Biochemist: The target is a DUF6630 domain-containing protein from Alloprevotella.

Target sequence: MKFESNTDWINFAKEQTHNDKTVMDEVNACAQSPKTFISEKALQMKSTAFRNDYISLAEDMTNASDQEAFIQCLQYLLEDADYLAFVDKHAGVEAFCWRINEQKAVKQRGLRISSKNLTLGADAMQWVAEINALWKPEGLQLVFLEEGPAQFYTIAARD

Starting minibinder: SKSRPILHLEALLEKMRMHLADAIEKAKRGDPGGEEELEERIFDVYMVKEHLKAAQEREAAEQ

Co-folded model of the target and the binder:
Amino acid sequence: MKFESNTDWINFAKEQTHNDKTVMDEVNACAQSPKTFISEKALQMKSTAFRNDYISLAEDMTNASDQEAFIQCLQYLLEDADYLAFVDKHAGVEAFCWRINEQKAVKQRGLRISSKNLTLGADAMQWVAEINALWKPEGLQLVFLEEGPAQFYTIAARD
Amino acid sequence: SKSRPILHLEALLEKMRMHLADAIEKAKRGDPGGEEELEERIFDVYMVKEHLKAAQEREAAEQ
């Protein structure tokens, strides 16, 4: 899933977060000047771990367009608040399930996926398809988001 | 220098520790379901530590 404009990404974030004011204030600030926002956010973090994560994003976005920097920062902001998940492309099925289960939309419905319900030797595309088949009666669907950090699959649990 | 996945797992570990601290506070207040939430947050810290270790070992083996 991807969108053509920053407005479409902002509307996605509003929907995904149920207009969470704290998150949306940051998303809107980031949209104004994404590269500056990322650098300033890193400097404001008290935790060394959070700071290093945002510094790494800032470094990767040095030569990116403003639009690319906004999209990746938006995904980081949503992931930080558990509205979506980054899954390491090398993650095994247990790590994959853990990241999916941490999303607010999953927890709020009382849902939990077990690795026992998934094909152990498969990949993230197959696991998402298997979970979506199981969760169809629950009205929840996992989607891959594009244009995120290259090392990860970005997966959002929706509606 | 550390890779992006390791840096993100270190950030996740900090987030899980913060969630655990919140769960400890809820359990001290006696909030309904607070002890079950506390057990889940302890498991989350364990999970992120195990995945961080696995990522570190995978990258060390690639040296």

Structural biologist: All structures and outcomes here are computed predictions, not assay measurements.

Biochemist: The first step swaps the binder's S to K at position 1 and M to I at position 18. Does that weaken or strengthen association?

Structural biologist: It is predicted to strengthen it, and both swaps carry forward. In the terminal loop, K1 forms a salt bridge with the target's E59, where serine has no lasting partner. In helix 1, I18 rests against the target's F50, as methionine does. This step alone cannot apportion the credit.

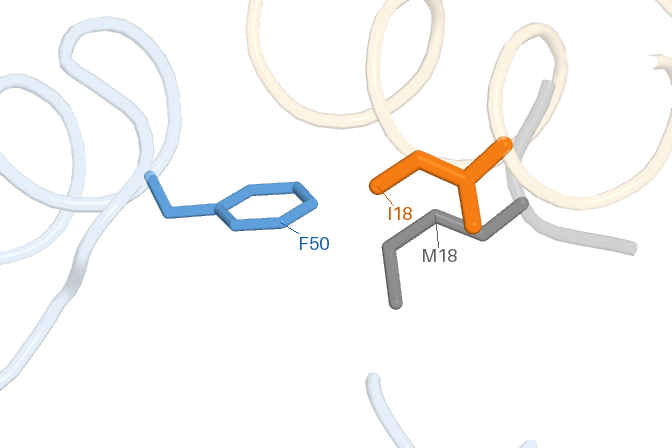
M to I at position 18 beside target F50, with the old side chain gray, the new one orange and target residues blue. Throughout, dashed lines are the polar contacts of just the one model drawn; a bond that most other predictions lack is treated as absent in the text.

Biochemist: Do H to Y at position 8 and E to Q at position 14 improve affinity?

Structural biologist: No, predicted affinity drops. The binder's H8 hydrogen-bonds to the target's D53 and E79; tyrosine keeps E79 but trades D53 for R99. Glutamine at 14 retains target F50 while losing S47 and A49. Histidine may suit that acidic pair better, but either swap could be responsible.

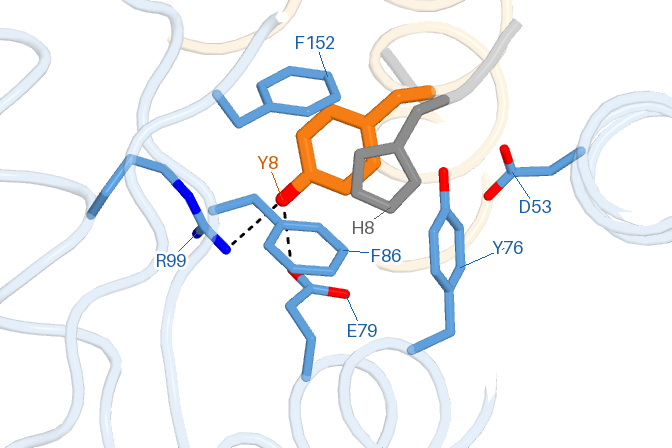
H to Y at position 8, with target D53, E79, F86, R99 and F152.

Biochemist: K to S at position 1 with R to N at position 29 would impair recognition. True?

Structural biologist: Not true; modelled recognition stays steady, and neither swap is kept. Serine gives up the bridge to target E59, while position 29, in helix 1, has no persistent target contact either way. The bridge therefore seems dispensable, which points tentatively to I18 for the earlier gain.

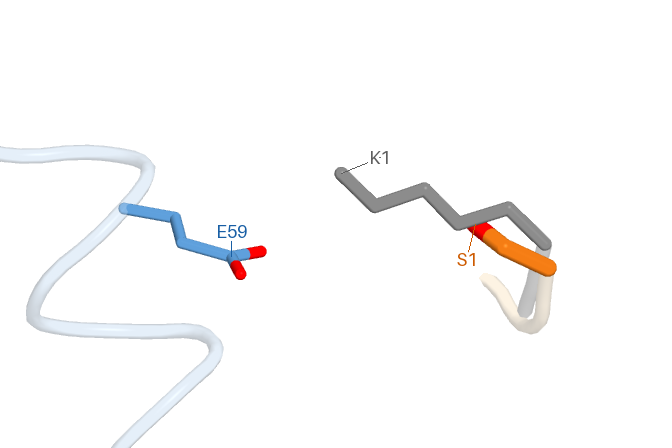
K to S at position 1, with target E59.

Biochemist: What is the expected outcome of E to V at position 14 with D to L at position 44?

Structural biologist: Probably diminished binding. Valine loses the target's S47 and A49, and the binder's I18 leaves target F50. In helix 2, leucine removes a negative charge near target E102, which now pairs with binder R41, but it cannot make aspartate's hydrogen bond to target W98 and only grazes that ring. The losses may outweigh the charge relief.

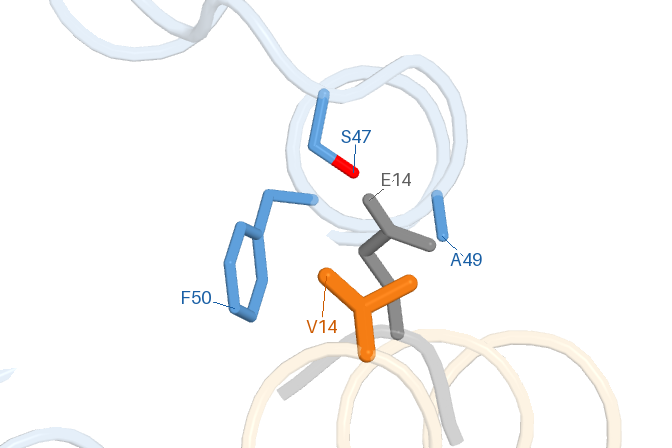
E to V at position 14, with target S47, A49 and F50.

Biochemist: Classify binding after R to K at position 41: increased, decreased or unchanged?

Structural biologist: Unchanged in the prediction, so arginine stays. Both side chains put a positive charge near the target's K107, so any repulsion presumably persists.

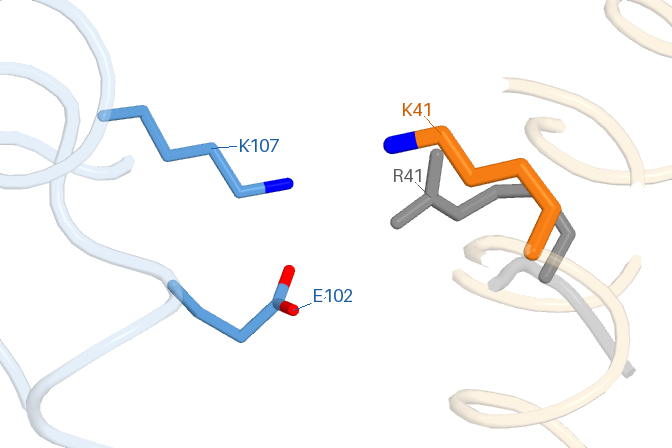
R to K at position 41, with target E102 and K107.

Biochemist: With P to Y at position 5 and R to A at position 58, is affinity lost or gained against the best design so far?

Structural biologist: Neither, as computed, and the pair is set aside. In helix 1, tyrosine keeps proline's contact with target F152 and exchanges Q151 for D88. In helix 2, alanine loses arginine's salt bridge to target D88 and its contact with H90. The effects could be small or could cancel.

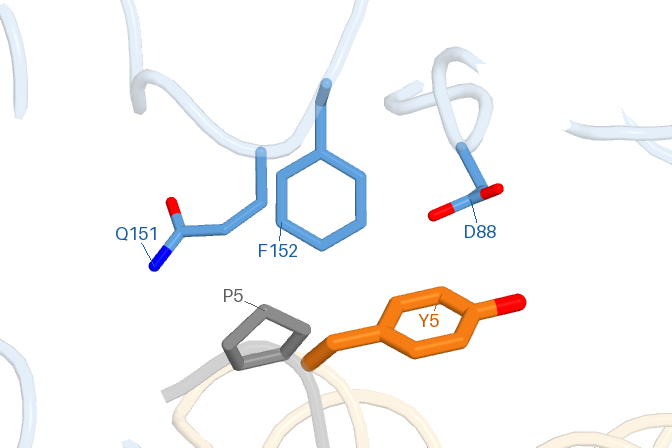
P to Y at position 5, with target D88, Q151 and F152.

Biochemist: Do L to D at position 12 and K to N at position 15 weaken or strengthen association?

Structural biologist: They weaken it in the model. Leucine lies against the target's W98 and R99; aspartate gains a salt bridge to R99 but brings negative charge near target E79. Asparagine still touches target F50, yet loses lysine's bridge to D82 and hydrogen bond to the D80 backbone. Together they probably suit this acidic stretch less well.

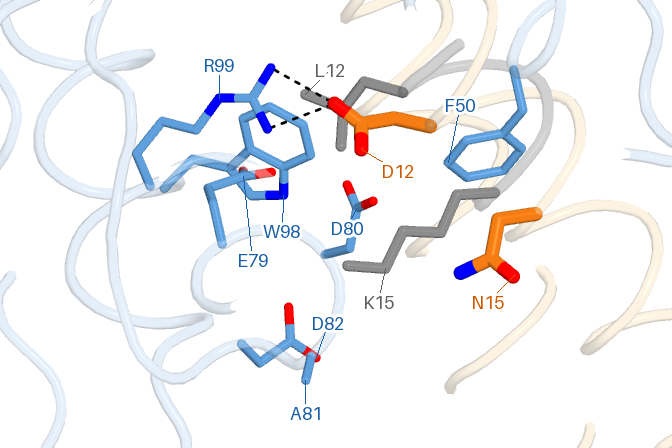
L to D at position 12 and K to N at position 15, with target F50, E79, D80, D82, W98 and R99.

Biochemist: Does R to Y at position 4 improve affinity?

Structural biologist: No, predicted affinity drops sharply. Early in helix 1, arginine forms a salt bridge with the target's D60 and hydrogen-bonds to its Q72 and Y76. Tyrosine keeps the Y76 bond and touches target S56, P149 and F152, but these contacts apparently cannot replace a charged group with several polar partners.

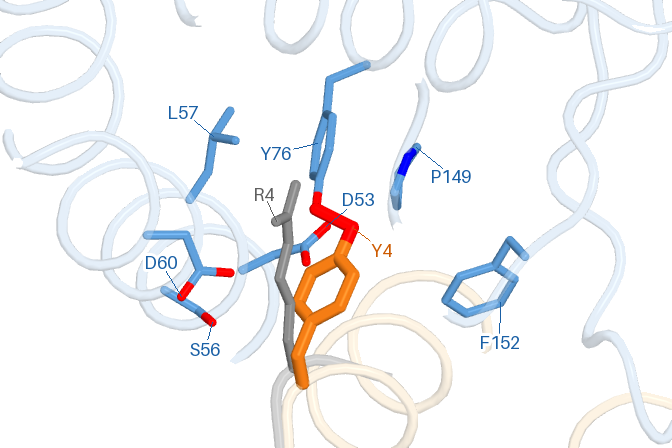
R to Y at position 4, with target S56, D60, Y76, P149 and F152.

Biochemist: H to Q at position 51 would impair recognition. True?

Structural biologist: Not true; recognition is predicted to improve, and Q51 joins the best design so far. In helix 2, histidine touches the target's A95 and W98, glutamine only A95. Elsewhere, binder M47 gains contact with target A95, and binder R4 with target Y76. Neighbours may settle better, but the contacts offer no clear explanation.

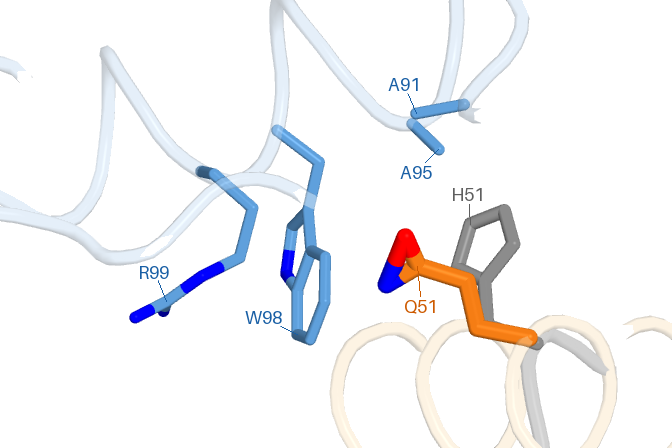
H to Q at position 51, with target A91, A95, W98 and R99.

Biochemist: What is the expected outcome of V to L at position 48?

Structural biologist: Probably greatly diminished binding. Both residues meet the target's W98 from helix 2, but with leucine the binder's L12 loses that ring while its D44 presses against it. The extra bulk may disturb the fit around the tryptophan.

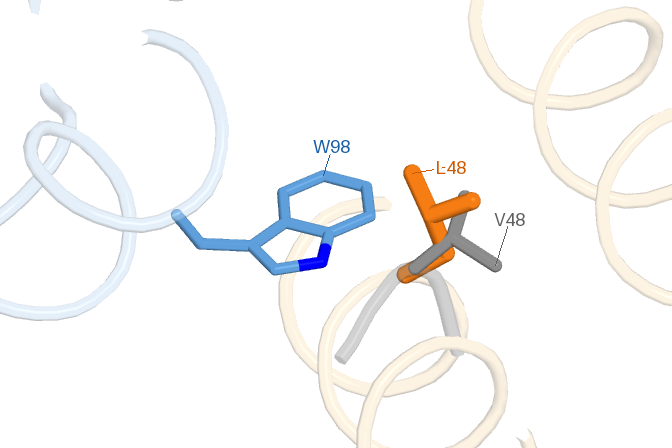
V to L at position 48, with target W98.

Biochemist: How would you classify the effect on binding of V to A at position 48?

Structural biologist: Increased, by prediction, and A48 is kept. Alanine still touches target W98, binder F43 now reaches that ring too, and binder L9 meets target F152. With alanine ahead of valine and leucine far behind, a small side chain seems to let the surrounding surfaces fit together.

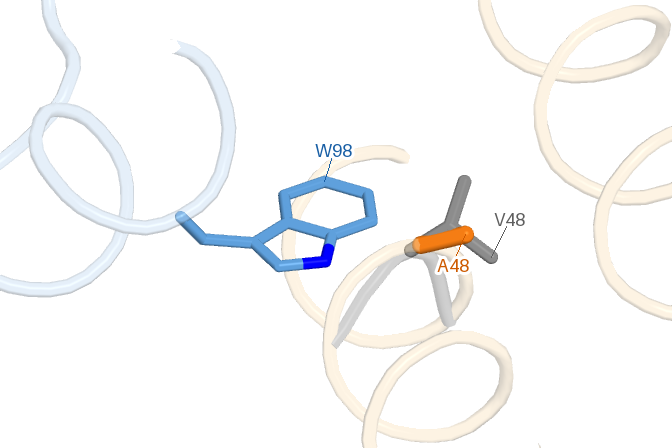
V to A at position 48, with target W98.

Biochemist: Does Q to Y at position 51 lose or gain affinity?

Structural biologist: Neither is predicted, so glutamine stays. Besides touching target A95, tyrosine hydrogen-bonds to the target's backbone at F86 and D88 and reaches its W98 and R99. However, binder F43 loses target W98 and binder M47 loses target A95, possibly offsetting those additions.

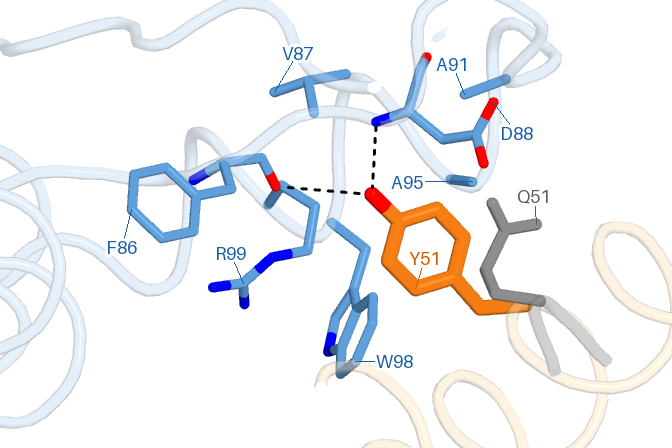
Q to Y at position 51, with target F86, D88, A95, W98 and R99.

Biochemist: Does P to L at position 5 weaken or strengthen association?

Structural biologist: It does neither in the model, and proline remains. Leucine covers the same target residues, Q151 and F152, and some contacts elsewhere lapse without evident cost.

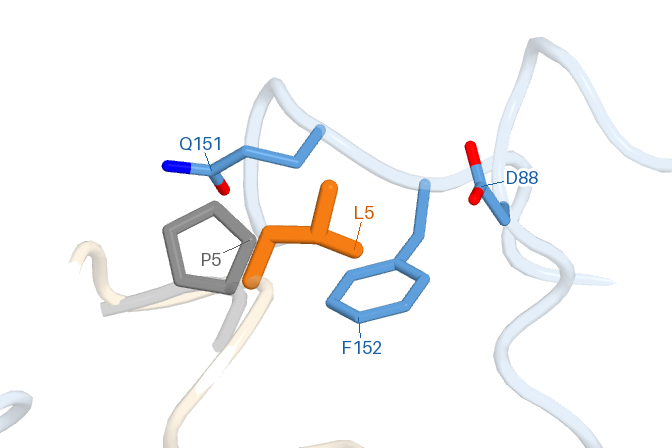
P to L at position 5, with target D88, Q151 and F152.

Biochemist: Does P to A at position 5 improve affinity?

Structural biologist: No, computed affinity is steady, and the swap is not kept. Even alanine reaches the target's Q151 and F152, suggesting that this site demands neither bulk nor proline's rigidity.

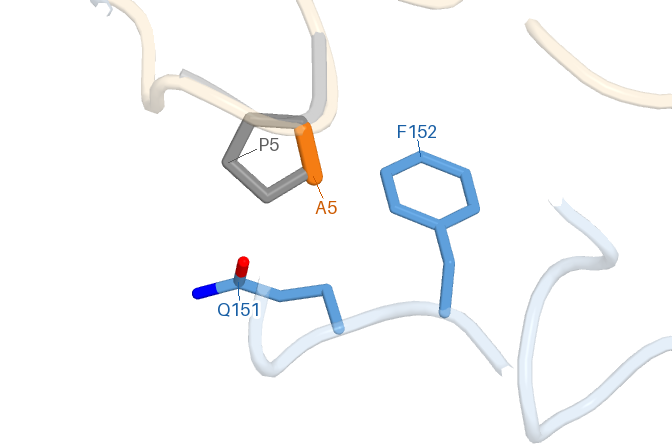
P to A at position 5, with target Q151 and F152.

Biochemist: L to F at position 12 would impair recognition. True?

Structural biologist: Not true; predicted recognition holds level, so leucine stays. Phenylalanine keeps the target's W98 and R99 and adds E79, while binder M16 loses target W98. Either hydrophobic residue appears adequate here.

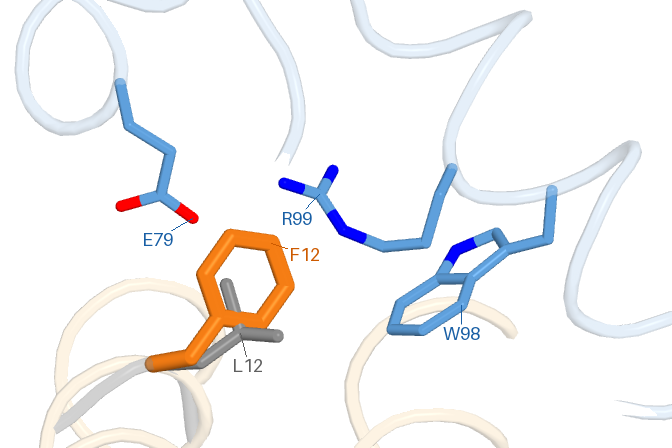
L to F at position 12, with target E79, W98 and R99.

Biochemist: What is the expected outcome of F to I at position 43?

Structural biologist: Probably unchanged binding, and phenylalanine is retained. Isoleucine loses this helix 2 contact with target W98, so that contact alone is unlikely to explain the benefit of A48.

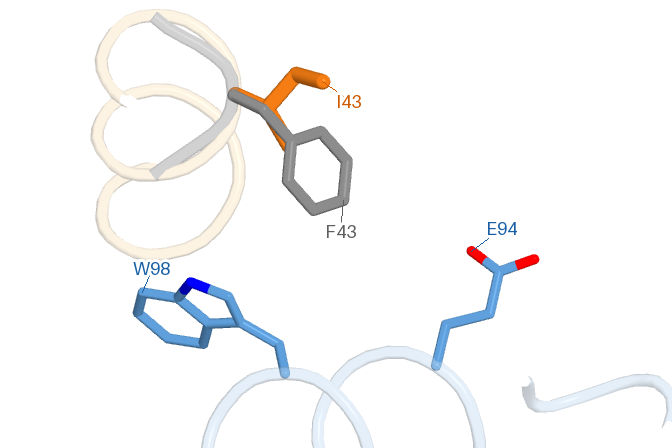
F to I at position 43, with target E94 and W98.

Biochemist: Which design ranks best overall?

Structural biologist: The one carrying K1, I18, A48 and Q51. It is predicted to bind far better than the start, with a confidently modelled interface.

Its sequence: KKSRPILHLEALLEKMRIHLADAIEKAKRGDPGGEEELEERIFDVYMAKEQLKAAQEREAAEQ

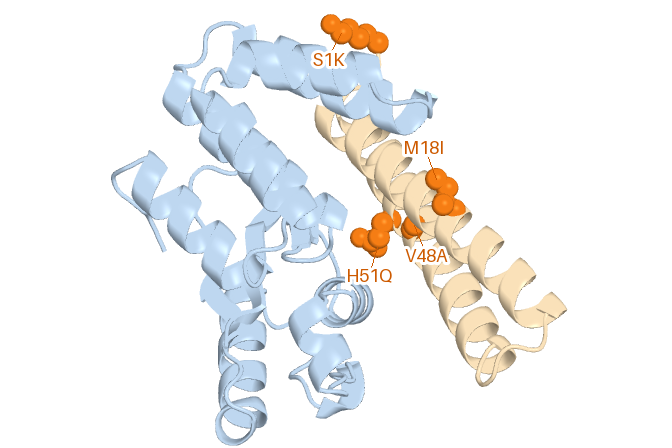
The whole final complex, with the target pale blue, the binder pale orange and side chains differing from the start as orange spheres.

Biochemist: What does this target want from a binder?

Structural biologist: The predictions favor a helix 1 that complements the target's acidic residues, most clearly with arginine at 4 facing target D60. Binder H8, facing target D53 and E79, and binder K15, facing target D82, also look worth keeping, as do binder E14 and I18 against target F50, though their evidence comes from paired swaps.

Around the target's W98, they favor small alanine at binder position 48, a hydrophobic residue at 12, glutamine or tyrosine at 51, and possibly a hydrogen-bond acceptor at 44. Positions 1, 5, 41 and 43 appear tolerant of the swaps tried. They argue against making positions 12 and 15 jointly more negative, and most strongly against trading arginine at 4 for tyrosine or adding bulk at 48.